# Reading a minibinder interface on an SCP2 domain

Target, an SCP2 domain-containing protein from Microbacterium: MTRDRKFEWGGLSAGREDFVTAAEALTALEELVAEYADLSPETGLSDGEAFVRLSAGQRWAIVSTPGTRWFSVRVDSGHRARLDDATSTRAEAAMLLRTYVAVGAAFVRGEAVSDGDRLTVTAAGRRVSLVRPIADRLHGWVRGGR

Starting binder, 65 residues: MKEFIYDFEGDDLSLDEASIRELRRYPGVVVRYVPNPDFGVLYVYTDVYTEREVLEIIARLLAQQ

Backbone model:
């Protein structure tokens, strides 16, 4: 595959039909969290990203997005997943946001399956693998310390 | 094919182009690297190497930079 896809990553700043702003994503999250009232949802904006934090007991998950470009879920153990979505429509972005919130909720409810350093969560008909940042996994393996 | 995902988001770690090129030359390895202004995610597909072996290769490449 040698196709140049740079325009998909950085180029779509067109009207609202092609992009969802962080403020619009926050509005969507505020509406969505009613479905997760049992998980103590907290929404907001931080560093240009809309987020929701879900928690129960010692478990928590944070789902965040600047809009339609990418989505992230990270959890208390340091595992996270990302989706780079440079081509989504408004409807696809809304569906992806709901999916990632469902992934975070499933983790908080104890539904993640551990496989080595990977956590797998199935939610909203999707199987999502969460991994820790590579720096965390390389503890003690990186030359130059001792 | 087994899929290994490595998240490089953070200030201190990244694989340069030479390291990605070297990784692509390993037999039985397919690499997809998605860099962007905010993060980098490396996808490694192989049935030849275990995840531990892939991680050791990546650790060595990072150390060589």
């Amino acid at each position: 595959m040698t196709r140049d896809r740079k325009f998909e990553w950085g180029g779509l700043s067109a009207g609202r039909e092609d992009f969802v702003t962080a403020a619009e994503a926050l509005t969507a999250l505020e509406e969505l969290v009613a479905e997760y009232a049992d998980l103590s949802p907290e929404t907001g904006l931080s560093d240009g990203e809309a987020f929701v934090r879900l928690s129960a007991g010692q478990r928590w998950a944070i789902v965040s997005t600047p809009g339609t470009r990418w989505f992230s879920v990270r959890v208390d153990s340091g595992h996270r997943a990302r989706l780079d979505d440079a081509t989504s429509t408004r409807a696809e972005a809304a569906m992806l946001l709901r999916t990632y919130v469902a992934v975070g909720a499933a983790f908080v409810r104890g539904e993640a399956v551990s496989d080595g350093d990977r956590l797998t969560v199935t939610a909203a008909g999707r199987r999502v693998s969460l991994v820790r940042p590579i720096a965390d996994r390389l503890h003690g393996w990186v030359r130059g310390g001792r | 094919m087994k899929e290994f995902i490595y998240d490089f988001e953070g200030d201190d770690l990244s694989l340069d182009e030479a390291s990605i090129r070297e990784l692509r030359r390993y037999p039985g390895v397919v690499v997809r690297y998605v860099p962007n202004p905010d993060f980098g995610v490396l996808y490694v597909y192989t049935d030849v190497y275990t995840e531990r072996e892939v991680l050791e290769i990546i650790a060595r490449l990072l150390a060589q930079q």

The site combines an arginine-rich strand surface (Trp70, Arg80, Arg82, Arg118) with a largely hydrophobic helix (Ile134, Ala135, Arg137, Leu138, Trp141). The binder meets it mainly through its first strand and second helix. Every structure here is computed, and every verdict on binding comes from those models rather than from measurement.

## 1. Asp12→Tyr, Pro35→Ile, Pro37→Glu

Binder Asp12 and Pro37 sit in loops and Pro35 in strand 2, all without steady target contact. The variant comes out ahead in the prediction and becomes the running best. Ile35 only grazes target Arg5, but the pose shifts and binder Phe8 gains a backbone hydrogen bond to target Arg82. Removing prolines may relax the backbone, though no mutation is isolated.

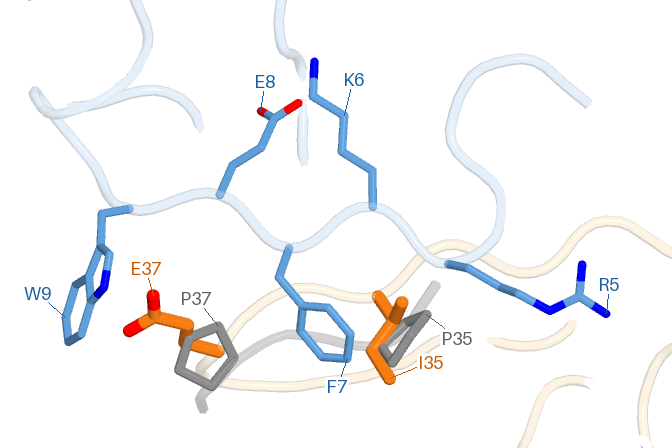
Pro35→Ile and Pro37→Glu near target Arg5 to Trp9, with old side chains gray, new ones orange and target residues blue. Only one of the repeated predictions is pictured each time, with dashes for its possible hydrogen bonds; the text goes by what most predictions agree on, which may be fewer bonds.

## 2. Tyr6→Phe, Tyr26→Arg

In strand 1, binder Tyr6 packs against target Ile134 and Arg137; loop residue Tyr26 makes no steady contact. The prediction puts this pair ahead, and both are kept. Phe6 retains only Ile134, which binder Ile58 also reaches in the shifted pose. Losing the hydroxyl may suit this hydrophobic spot, although Arg26 could contribute indirectly.

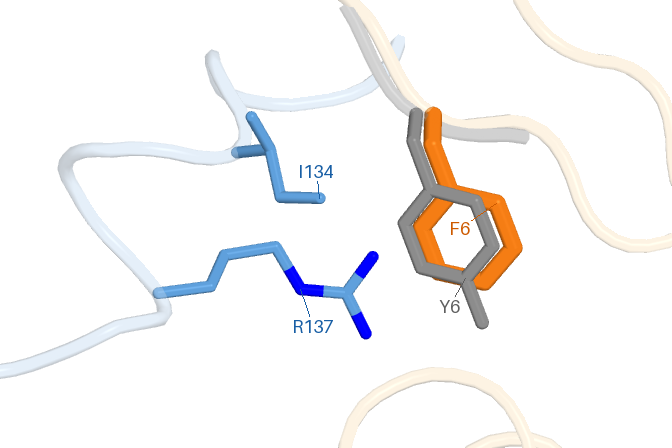
Tyr6→Phe beside target Ile134 and Arg137.

## 3. Asp16→Met

Binder Asp16, in helix 1, has no lasting contact with the target. Methionine comes out ahead in the prediction and is carried forward. It makes no steady contact either, but the pose moves: binder Tyr12 settles on target Ile134 and Ala135, while Phe8 loses its backbone bond. Methionine favors helices more than aspartate does, so the benefit may come through the fold.

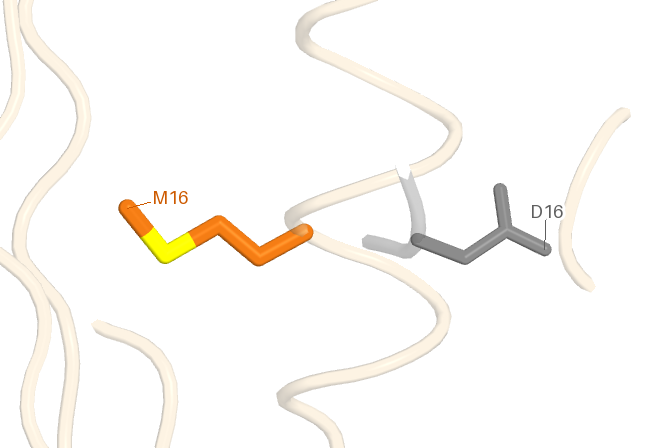
Asp16→Met, with the old binder laid onto the new pose and no target residue near enough to draw.

## 4. Leu55→Phe

Binder Leu55, in helix 2, rests on target Arg137. The variant comes out level, leaving the running best unchanged. Phe55 also reaches target Ile134, Leu138 and Trp141, but binder Phe6 loses Ile134 and Glu56 loses Trp141. The ring seems to trade one set of contacts for another.

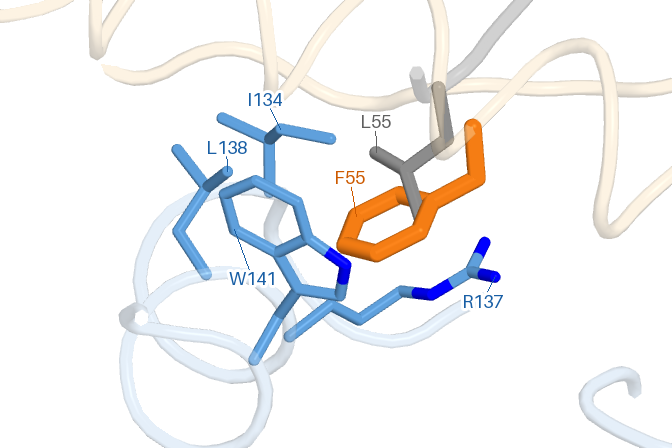
Leu55→Phe among target Ile134, Arg137, Leu138 and Trp141.

## 5. Phe6→Pro, Tyr12→Met, Glu17→Ile

Binder Phe6 and Tyr12 both pack on target Ile134, and Tyr12 also on Ala135; Glu17, in helix 1, has no steady partner. This variant falls far behind in the prediction and is discarded. The model cannot place it reliably. Proline is a plausible culprit, since it lacks a backbone NH and could distort strand 1, but two aromatic rings also vanish at once.

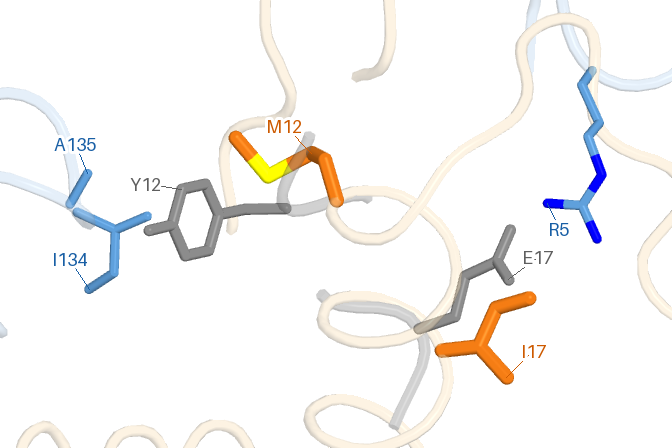
Tyr12→Met and Glu17→Ile laid onto the earlier pose, with target Arg5, Ile134 and Ala135.

## 6. Phe6→Tyr, Asn36→Ile, Ile58→Trp

Binder Phe6 and Ile58 (helix 2) contact target Ile134, and Asn36 (strand 2) lies against target Trp70. The combination comes out far behind and is dropped. All three positions keep their partners in a shifted pose, with Ile36 adding target Asp84 and Trp58 adding Leu138. These contacts do not explain the loss; crowding by tryptophan is one possibility.

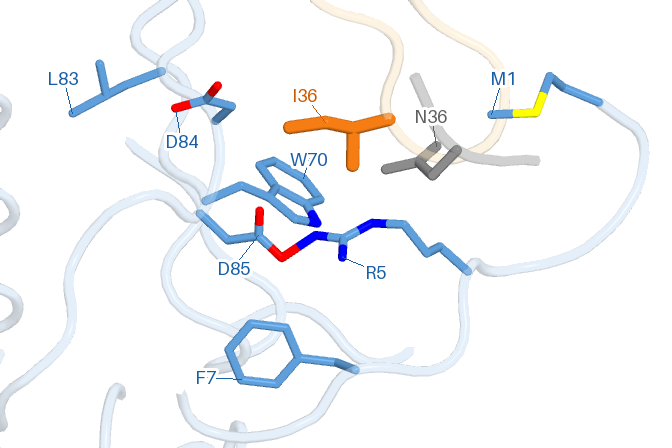
Asn36→Ile near target Trp70, Leu83 and Asp84.

## 7. Glu3→Gln, Glu9→Leu

In strand 1, binder Glu3 makes a backbone hydrogen bond to target Arg118, and Glu9 a salt bridge with target Arg80. The prediction places the variant behind, so neither mutation stays. Gln3 merely brushes Arg118, Leu9 packs on target Pro133, and binder Asp7 also loses its bridge to Arg80. Removing acids probably weakens the match to this basic surface.

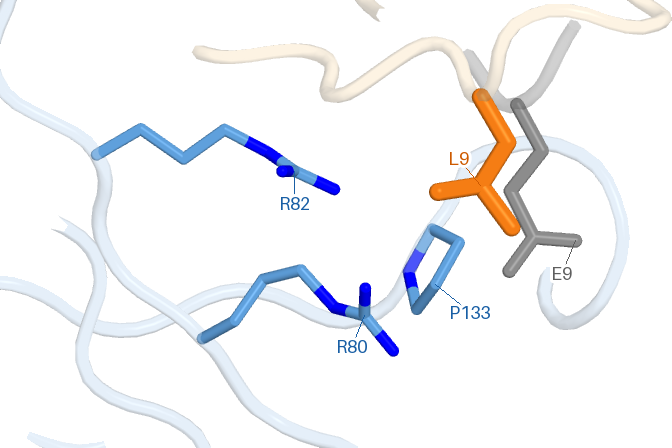
Glu9→Leu with target Arg80, Arg82 and Pro133.

## 8. Ile35→Glu, Phe39→Tyr

Binder Ile35 skims target Arg5, while Phe39, in strand 3, packs on target Trp70 and Arg82. The result is a predicted tie, and the running best stands. Tyr39 keeps both partners, and Glu35 forms a salt bridge with target Arg3. An ion pair at the rim may earn little because water competes for both charges.

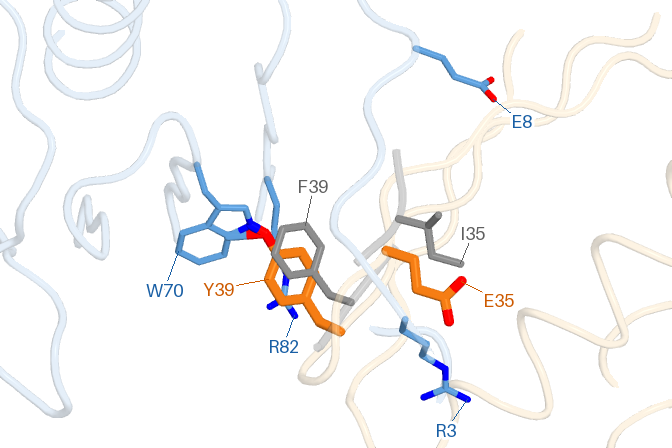
Phe39→Tyr and Ile35→Glu with target Arg3, Glu8, Trp70 and Arg82.

## 9. Ile5→Leu

Binder Ile5, in strand 1, lies on target Val131. Leucine comes out neither ahead nor behind and is not adopted. It makes the same contact, suggesting that either aliphatic shape serves.

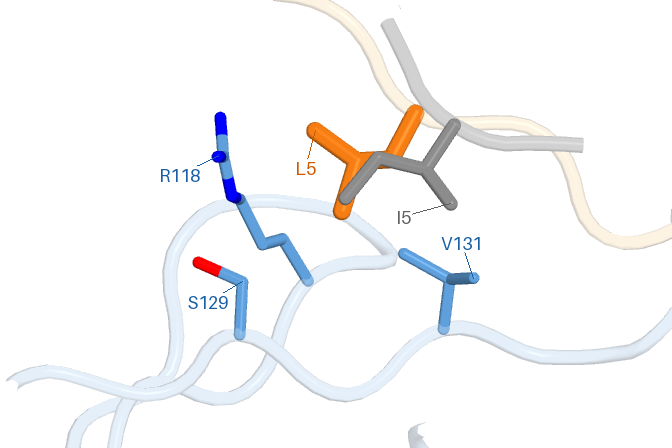
Ile5→Leu beside target Arg118, Ser129 and Val131.

## 10. Phe4→Tyr, Ile35→Pro

Binder Phe4 (strand 1) and Ile35 lightly touch target Arg118 and Arg5, respectively. The prediction is about even, so nothing carries forward. Tyr4 remains marginal, and Pro35 just reaches target Asp84. Since proline returns without evident cost, its removal here probably does not explain variant 1.

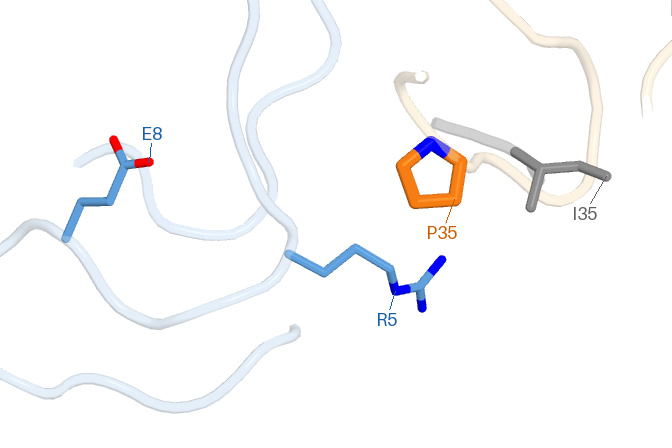
Ile35→Pro near target Arg5 and Glu8.

## 11. Tyr12→Asp, Phe39→Tyr

Binder Tyr12 covers target Ile134 and Ala135, and Phe39 contacts target Trp70 and Arg82. This variant draws level without replacing the running best. Asp12 keeps only Ile134 and Tyr39 only Arg82, while binder Arg24 gains a salt bridge with target Glu8. The ring at position 12 appears dispensable, unless that bridge compensates.

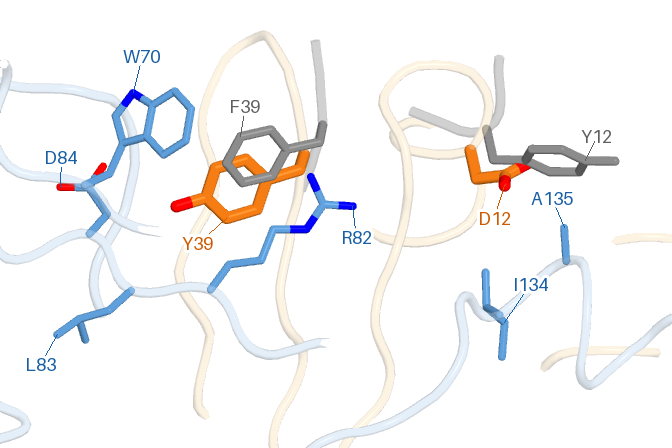
Phe39→Tyr and Tyr12→Asp with target Trp70, Arg82, Ile134 and Ala135.

## 12. Asp11→Glu, Asp38→Arg

Both binder aspartates lie in loops without steady target contact. The pair comes out ahead in the prediction and becomes the running best. Arg38 bridges to target Glu49 and packs on Trp70, and binder Val41 gains target Arg82. Glu11 finds no partner, so position 38 is the likelier source, though it is not isolated.

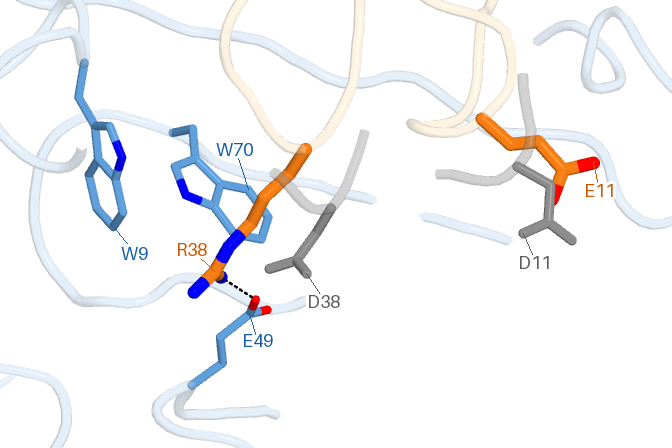
Asp38→Arg and Asp11→Glu with target Trp9, Glu49 and Trp70.

## 13. Glu3→Gln, Phe8→Met

Binder Glu3 now holds target Arg118 by a salt bridge as well as its backbone bond, and Phe8 packs on target Ile134. The variant comes out behind and is set aside. Gln3 keeps only the backbone bond, while Met8 still touches Ile134. Both variants containing Gln3 trail, hinting that the charge matters, but each carries a second mutation.

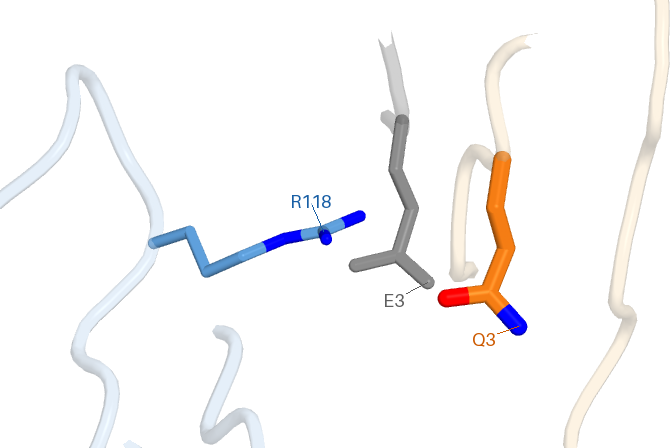
Glu3→Gln beside target Arg118.

## 14. Gly10→Glu, Val34→Pro, Tyr49→Leu

Binder Val34, in strand 2, packs on target Asp84; loop residues Gly10 and Tyr49 have no steady contacts. The prediction shows no real difference, and the running best remains. Pro34 only grazes target Trp9 and Asp84, while binder Arg32 picks up target Phe7. This edge seems adaptable.

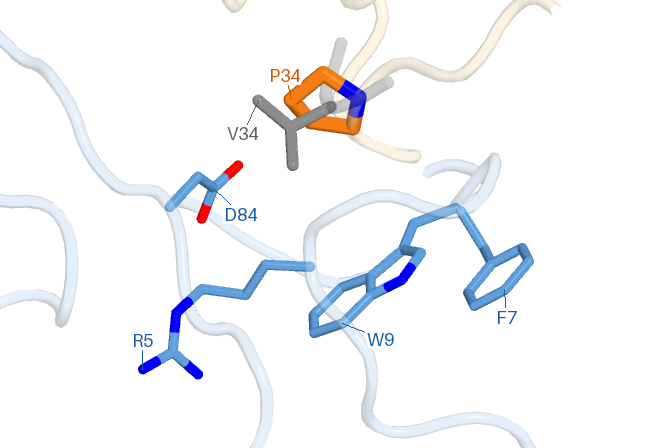
Val34→Pro near target Arg5, Phe7, Trp9 and Asp84.

## 15. Arg38→Tyr

Binder Arg38 pairs with target Glu49 and lies against Trp70. Tyrosine comes out even, so arginine stays. Tyr38 keeps the Trp70 contact without the salt bridge. Packing on Trp70, or simply removing an acid near Glu49, may therefore matter more than positive charge.

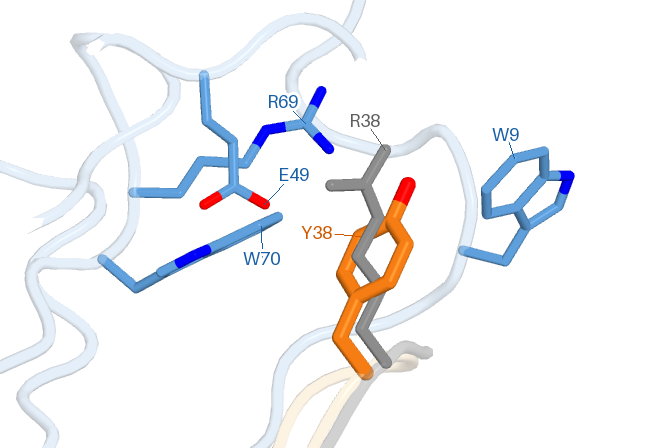
Arg38→Tyr with target Trp9, Glu49, Arg69 and Trp70.

## 16. Phe8→Tyr, Phe39→Asn, Leu55→Val

Binder Phe8 packs on target Ile134, Phe39 on Trp70, Arg82 and Asp84, and Leu55 on Arg137 and Trp141. In the prediction the variant lands far behind, and it is not kept. The pose shifts, leaving Tyr8 and Val55 with only glancing contacts. Asn39 gains hydrogen bonds to target Arg82 and Asp84 but loses Trp70. The polar bonds apparently cannot repay packing lost across the interface.

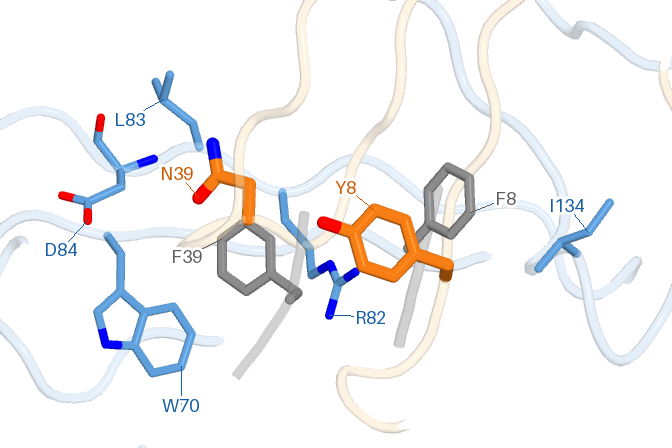
Phe39→Asn and Phe8→Tyr with target Trp70, Arg82, Leu83, Asp84 and Ile134.

## What this target wants

The overall best is variant 12, which carries the mutations of variants 1, 2 and 3 and comes out far ahead of the start, with a confidently predicted interface.

Final binder: MKEFIFDFEGEYLSLMEASIRELRRRPGVVVRYVINERFGVLYVYTDVYTEREVLEIIARLLAQQ

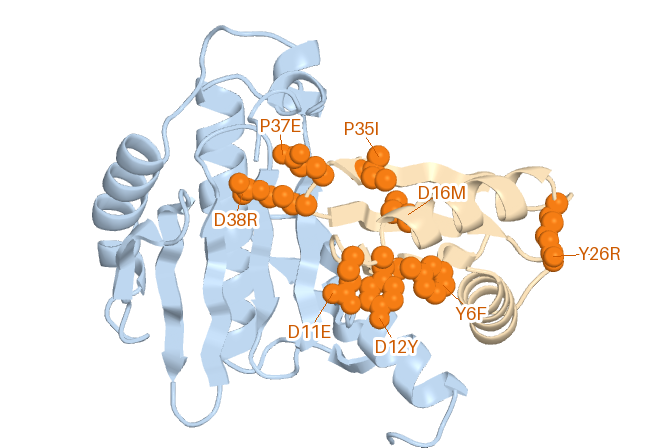
The final complex, with the target pale blue, the binder pale orange and side chains that differ from the start as orange spheres.

The predictions favor an intact first strand, with binder Asp7 bonded backbone to backbone with target Ile134. Acids at binder positions 3, 7 and 9 face target Arg118, Arg80 and Arg82. Between them, Phe6 and Phe8 cover Ile134, and Ile or Leu at position 5 meets Val131.

Near target Trp70 and Arg82, the models favor an aromatic ring at binder position 39 and Arg or Tyr at 38. Against target Arg137 and Trp141, Leu or Phe serves at binder position 55, with Glu51 pairing with the arginine. Away from the interface, Met is preferred to Asp at binder position 16.

The changes to avoid, all seen only in combination, are proline in strand 1, neutralizing that strand's acids, tryptophan at 58, and small side chains at 39 and 55. Extra contacts alone do not guarantee better predicted binding.